# Fitting a nanobody to a cyanobacterial UDP-N-acetylglucosamine kinase

A helical phenylalanine, flanked by a tyrosine and an isoleucine from the nanobody's CDR2, marks this site on UDP-N-acetylglucosamine kinase from Cyanophyceae. Nearby, a target strand pairs with the CDR2 backbone, while another target helix presents two arginines.

Target sequence: MNDKADFAFKTTLAARNFARFIRECKNQDYIINLIYFWLESPELAITRVRRRVASGGHNIPEDIIRRRYERGRRNLTDLYLPLCNTWIVYNNSGDEPQLLAETGINQEVIIYEYRIWNQIRAR

Starting nanobody: EVQLVESGGGLVQPGGSLTLSCAASGFTVGINDMAWYRQAPGKKRELVAYITDINILIYMKSVKGRFTISRDNAKNSVYLQMNSLRAEDTAVYYCAALELATGNEYWGQGTLVTVSS

Here is the predicted structure of the unmutated complex.
Amino acid sequence: MNDKADFAFKTTLAARNFARFIRECKNQDYIINLIYFWLESPELAITRVRRRVASGGHNIPEDIIRRRYERGRRNLTDLYLPLCNTWIVYNNSGDEPQLLAETGINQEVIIYEYRIWNQIRAR
Amino acid sequence: EVQLVESGGGLVQPGGSLTLSCAASGFTVGINDMAWYRQAPGKKRELVAYITDINILIYMKSVKGRFTISRDNAKNSVYLQMNSLRAEDTAVYYCAALELATGNEYWGQGTLVTVSS
Repeated sequence: MNDKADFAFKTTLAARNFARFIRECKNQDYIINLIYFWLESPELAITRVRRRVASGGHNIPEDIIRRRYERGRRNLTDLYLPLCNTWIVYNNSGDEPQLLAETGINQEVIIYEYRIWNQIRAR
Repeated sequence: EVQLVESGGGLVQPGGSLTLSCAASGFTVGINDMAWYRQAPGKKRELVAYITDINILIYMKSVKGRFTISRDNAKNSVYLQMNSLRAEDTAVYYCAALELATGNEYWGQGTLVTVSS
């Protein structure tokens, strides 16, 4: 009998604690990956959504975009990177994604752009 | 009112592929969490894959590398690409959503996937 997935959905998600949910998933042999596209400002995030809407994408209110930006930025280094099995972080502020850091073969952190990476982590 | 409508299930041979789709209405996929669950006959429902609004991806170990969850914000839809299908993947697959602002959960009615030689 395996109630863990059903129990976790009802309890963890309803409690609105994503860190607890993620830790429970890891304890139950789920694999956690993160692909994070960092933007240097919430204003840039809004601009990117507007461009997507002009190209047929779904519109998202600006206050929602700002909250999503802040949630991701605030919790990235303190919560999500330590929790995930693998991760990769891009600087997506320019015209092309720039690889900043990722998990390596031996679970080592590989940093490609130290100055920007330190800026992200200082927050 | 929120509706999640799954499609793409069917009968497929082992080693084959299917793409499940979940179209959402009354709910914005791109700012909430989405998931695929499955339930095989006589078994408990289990989480297959989960995607957060910030692209944390969670997979059950047995499907990692074979299944990929993704979303398309323009179509307000979430997908499960299933490759290298095995008999043990036979189940009813459910799209599920967690509305982050409220904690409300929503479920689709399910789509059957049968993997049989």

All structures and binding changes here are computational predictions, not experimental observations. Numbering is sequential along each chain and follows no antibody scheme. Each design mutates the best binder so far, called the working design.

## The strand pairing and CDR1

The first design makes Asn55→Gly in CDR2, where the asparagine shares a backbone hydrogen bond with target Ile35. If the binder takes on this mutation, its engagement will likely be preserved, and the working design stays unchanged. Glycine makes the same bond, which needs no side chain, and binder Asp53 now also rests against target Arg68.

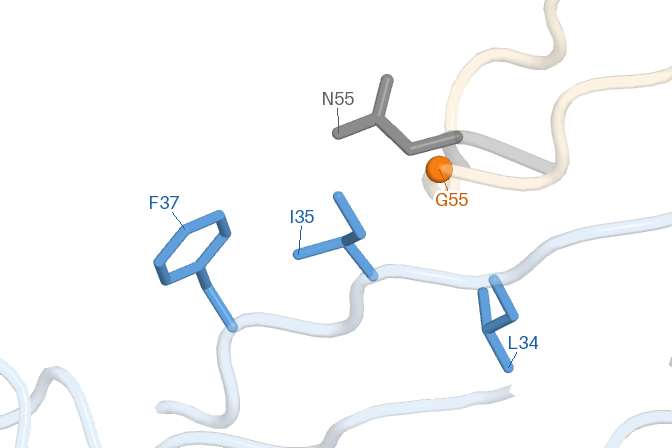
Asn55→Gly, with the old side chain in gray, the new residue in orange, and target Leu34, Ile35 and Phe37 in blue. Dashes in these pictures mark polar contacts in a single prediction; a bond that most other predictions lack is treated as absent in the text.

Next is Asp33→Asn in CDR1, where the aspartate only grazes target Phe18. The calculations indicate that this favors complex formation, so it joins the working design. Asn33 brushes target Thr12. Binder Asp53 loses its backbone hydrogen bond to target Arg68, but binder Arg71 no longer crowds that same positive charge. Less repulsion may help, as may removing a carboxylate near a hydrophobic surface.

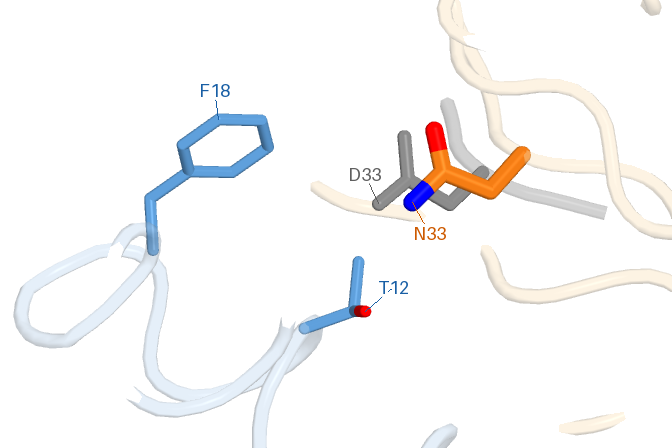
Asp33→Asn beside target Thr12 and Phe18.

Tyr59→Phe removes a hydroxyl from a CDR2 residue whose backbone pairs with target Ile31. The predicted verdict is neutral, and tyrosine stays. Phenylalanine keeps the pairing, suggesting that the hydroxyl contributes little.

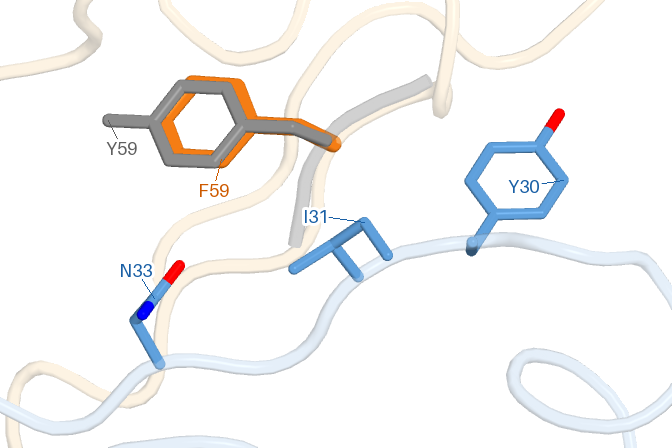
Tyr59→Phe with target Tyr30, Ile31 and Asn33.

Another design combines Ile31→Leu in CDR1 with Gly103→Met in CDR3. The isoleucine lies against target Ile60 and Ile64, while the glycine has no steady partner. Engagement will likely be about the same, and neither mutation is kept. Leu31 retains only target Ile60, and Met103 just reaches target Thr12. Both effects could be small, or they could offset each other.

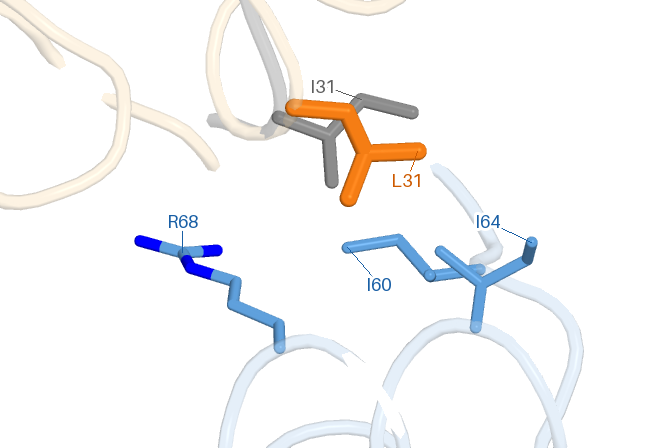
Ile31→Leu near target Ile60, Ile64 and Arg68.

Leu57→Met changes a CDR2 residue that pairs its backbone with target Asn33 and lies across both Asn33 and Ile35. The calculations find it neutral toward complex formation, so leucine remains. Methionine reproduces these contacts, as is plausible for a flexible hydrophobic side chain of similar size.

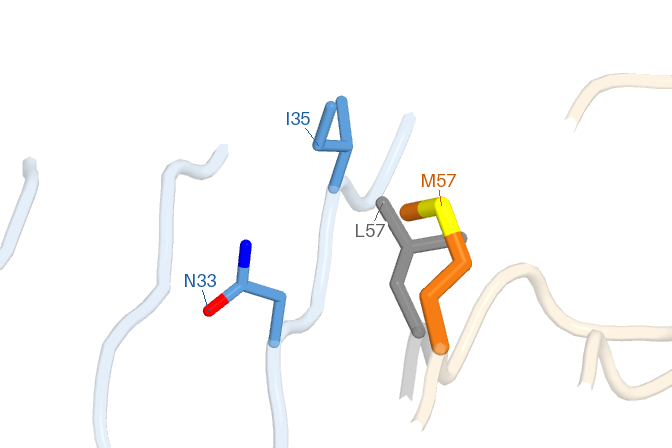
Leu57→Met alongside target Asn33 and Ile35.

## The hydrophobic face under CDR2

Ile56→Leu moves the branch point of a CDR2 side chain that touches target Phe18, Leu34 and Tyr80. The computed verdict is neutral, and the mutation is not carried forward. The pose does shift: Leu56 meets target Phe18, Ile22 and Ile32, and binder Thr28 loses its hydrogen bond to target His58. This surface appears to offer alternative nonpolar partners to a differently shaped side chain.

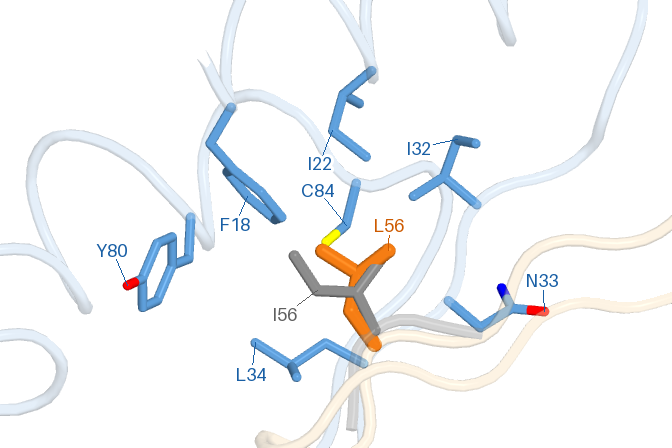
Ile56→Leu among target Phe18, Ile22, Ile32, Leu34 and Tyr80.

Ile58→Trp alters a CDR2 residue nestled among target Phe21, Ile22, Cys25, Tyr30 and Ile32. If the binder takes on this mutation, its engagement will likely be severely impaired, so isoleucine stays. The variant cannot be placed reliably on the target, leaving no new contacts to interpret. Most likely, a pocket that closely surrounds isoleucine has no room for a rigid indole.

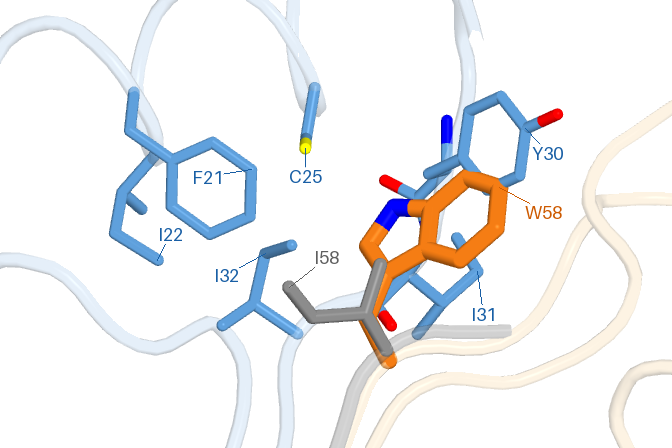
Ile58→Trp laid onto the earlier design's pose, with target Phe21, Ile22, Cys25, Tyr30 and Ile32.

## The His58 loop and the face of the target strand

Thr28→His replaces a CDR1 residue that hydrogen-bonds to target His58 and leans on both His58 and Ile60. The calculations indicate no real effect on complex formation, and threonine is retained. Histidine touches both neighbors but gives up the hydrogen bond. That bond may be worth little, or the larger ring may compensate for it.

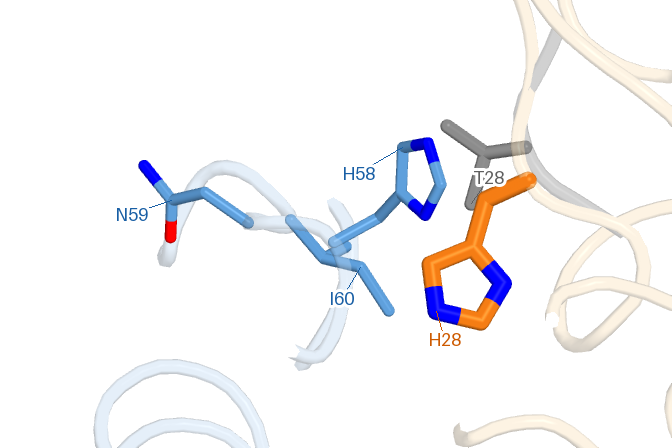
Thr28→His by target His58, Asn59 and Ile60.

Leu57→Tyr returns to the CDR2 leucine lying over target Asn33 and Ile35. The predicted verdict is a gain, and Tyr57 joins Asn33 in the working design. Tyrosine keeps the backbone bond to target Asn33, while its packing narrows to target Ile35. The contacts alone do not explain the improvement. A broad ring may cover the isoleucine better, and tyrosine's preference for β-strands could steady the pairing.

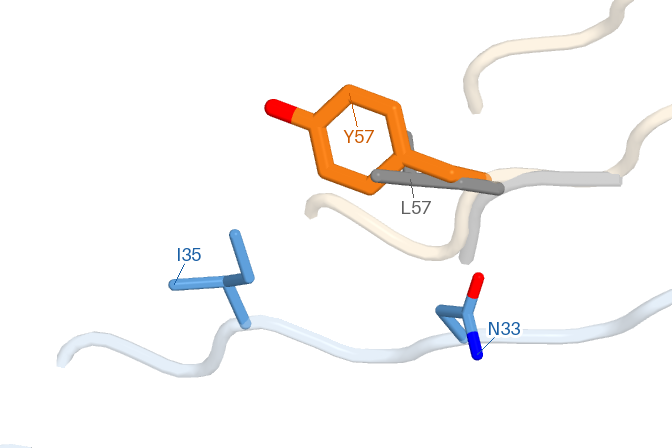
Leu57→Tyr with target Asn33 and Ile35.

## Around the target's phenylalanines

Tyr50→Pro and Thr52→Ser come together in CDR2, where the tyrosine sits against target Phe21 and the threonine lightly touches target Phe18. With both in place, engagement will likely be greatly impaired, and the pair is dropped. No dependable pose emerges. Proline is a reasonable suspect, since it removes the aromatic ring and a backbone hydrogen-bond donor and tends to disrupt strands. However, this design cannot separate its effect from the serine's.

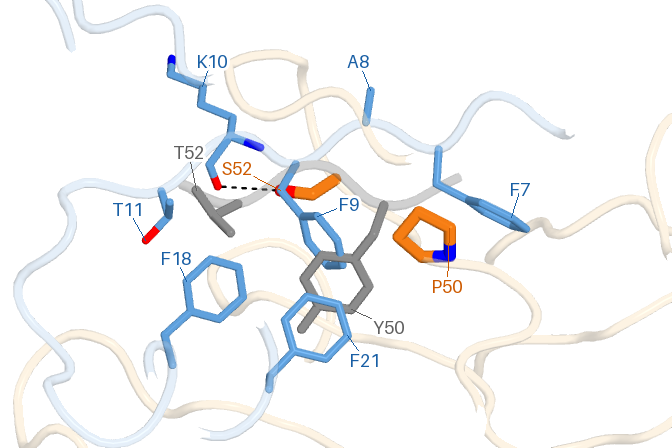
Tyr50→Pro and Thr52→Ser, with target Phe18, Phe21 and the stretch from Phe7 to Thr11.

Leu98→Tyr changes a CDR3 residue that skims target Thr12, Ala14 and Ala15. The calculations indicate that it disfavors complex formation, so leucine stays. Tyr98 finds no lasting partner, although binder Lys61 gains a backbone bond with target Asp29 and contact with target Ile31. The larger, more polar ring may fit this edge poorly, but such faint original contacts leave the cause uncertain.

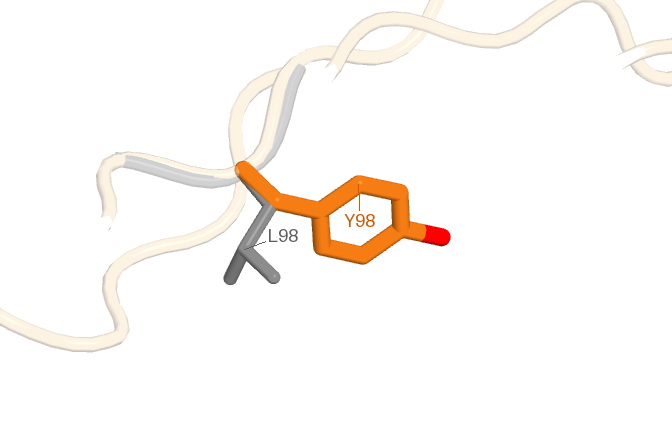
Leu98→Tyr with the old binder laid onto the new pose and no target residue close enough to draw.

## CDR1 and the target's arginines

Ile31→Val trims the CDR1 side chain that meets target Ile60 and Ile64. The modelled verdict is neutral, and isoleucine remains. Valine still reaches both partners. Together with the leucine design, this suggests that the patch accepts aliphatic side chains of several shapes.

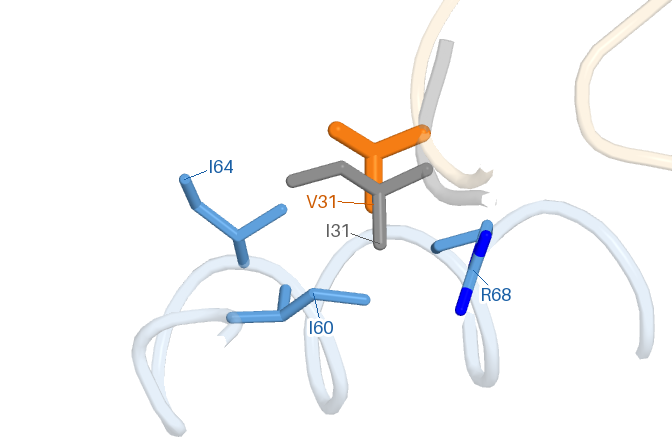
Ile31→Val near target Ile60, Ile64 and Arg68.

The next design pairs Gly30→Gln in CDR1 with Asn55→Gly in CDR2. Gly30 has a backbone hydrogen bond to target Arg68, and Asn55 pairs with target Ile35. If the binder takes on both, its engagement will likely be enhanced, and both enter the working design.

Gln30 hydrogen-bonds to target Arg52 and lies against target Ile60, while Gly55 maintains the strand pairing. Target Arg68 gains contact with binder Ile31, plus a salt bridge and a backbone hydrogen bond with binder Asp53. Glutamine's reach is an attractive explanation, since Asn55→Gly alone is neutral in the starting design. Still, the background has changed and Gln30 is not tested alone, so the credit belongs to the pair.

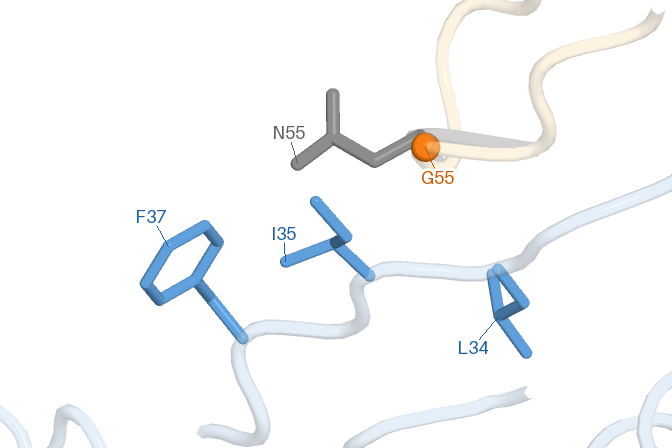
Asn55→Gly beside target Leu34, Ile35 and Phe37.

## The CDR2 side chains

Tyr50→Leu puts an aliphatic residue in place of the ring resting on target Phe21. The calculations indicate that this disfavors complex formation, so tyrosine is kept. Leucine still touches Phe21, and binder Lys61 picks up target Ile31. Simple hydrophobic contact therefore seems insufficient, and the tyrosine's flat aromatic surface probably suits its partner better.

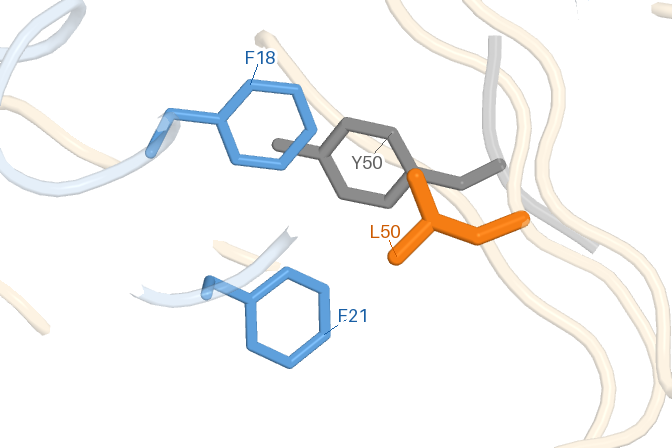
Tyr50→Leu with target Phe18 and Phe21.

Tyr57→Leu restores the starting residue where tyrosine pairs with target Asn33 and covers target Ile35. The predicted verdict is a loss, and Tyr57 stays. Leucine holds the same partners, and binder Lys61 again gains target Ile31, so the contacts do not account for the difference. The preference for tyrosine now appears in two backgrounds, consistent with an advantage in shape or strand propensity.

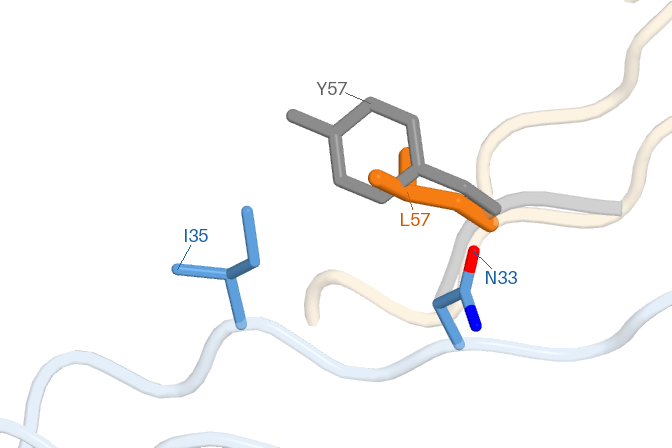
Tyr57→Leu alongside target Asn33 and Ile35.

Ile56→Leu and Tyr57→Met change adjacent residues. Ile56 touches target Phe18, Leu34, Tyr80 and Cys84, while Tyr57 pairs with target Asn33 and covers target Ile35. With both mutations, engagement will likely be strongly impaired, and neither is adopted.

Leu56 keeps target Phe18 and Cys84 but trades Leu34 and Tyr80 for Ile32, and Met57 retains the tyrosine's partners. New contacts from binder Thr28, Gln30 and Lys61 to target Ile60, Arg68 and Ile31, respectively, evidently do not compensate. Leu56 and Met57 are each neutral in an earlier background, but there methionine replaces leucine. Here it removes the favored tyrosine, a cost that repacking at position 56 may compound.

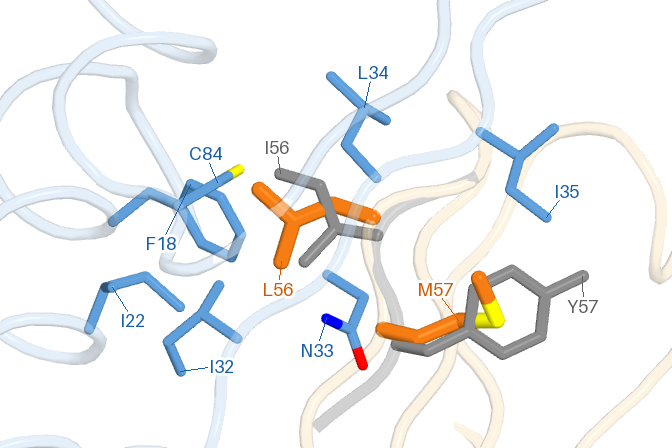
Ile56→Leu and Tyr57→Met among target Phe18, Ile32, Asn33, Leu34, Ile35 and Cys84.

## The whole interface

The best design carries Gly30→Gln, Asp33→Asn, Asn55→Gly and Leu57→Tyr. It is predicted to engage the target far better than the starting nanobody, and its interface is modelled with confidence.

Final sequence: EVQLVESGGGLVQPGGSLTLSCAASGFTVQINNMAWYRQAPGKKRELVAYITDIGIYIYMKSVKGRFTISRDNAKNSVYLQMNSLRAEDTAVYYCAALELATGNEYWGQGTLVTVSS

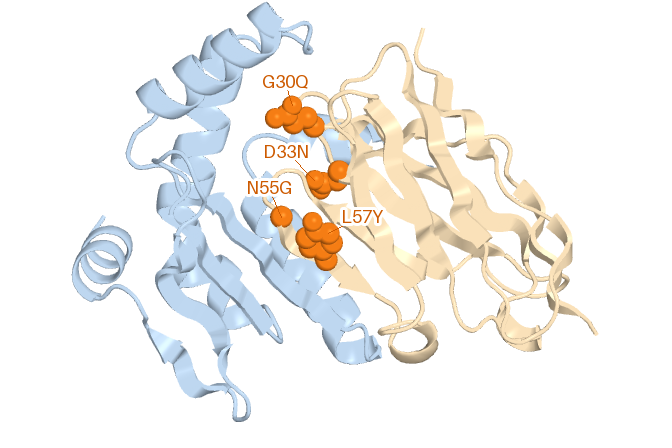
The whole final complex, with the target in pale blue, the binder in pale orange and the side chains that differ from the start as orange spheres.

The predictions favor a binder whose CDR2 extends the target's sheet, with the backbones of positions 55, 57 and 59 pairing with target Ile35, Asn33 and Ile31. Position 55 accepts asparagine or glycine, and position 59 tyrosine or phenylalanine, while position 57 does best with tyrosine.

Beside that strand, they favor closely fitted hydrophobic side chains: an aromatic ring at 50 against target Phe21, a compact isoleucine at 58 in the neighboring pocket, and an aliphatic residue at 56, where isoleucine is the safer choice.

Toward the arginines, the favored arrangement has binder Asp53 forming salt bridges with target Arg68 and Arg71, and Gln30, introduced with Gly55, reaching target Arg52. A modest aliphatic residue suits binder position 31, and neutral asparagine is preferred to aspartate at 33.

The predictions argue against tryptophan at 58, tyrosine at 98, leucine in place of tyrosine at 50 or 57, and the combinations Pro50 with Ser52 and Leu56 with Met57.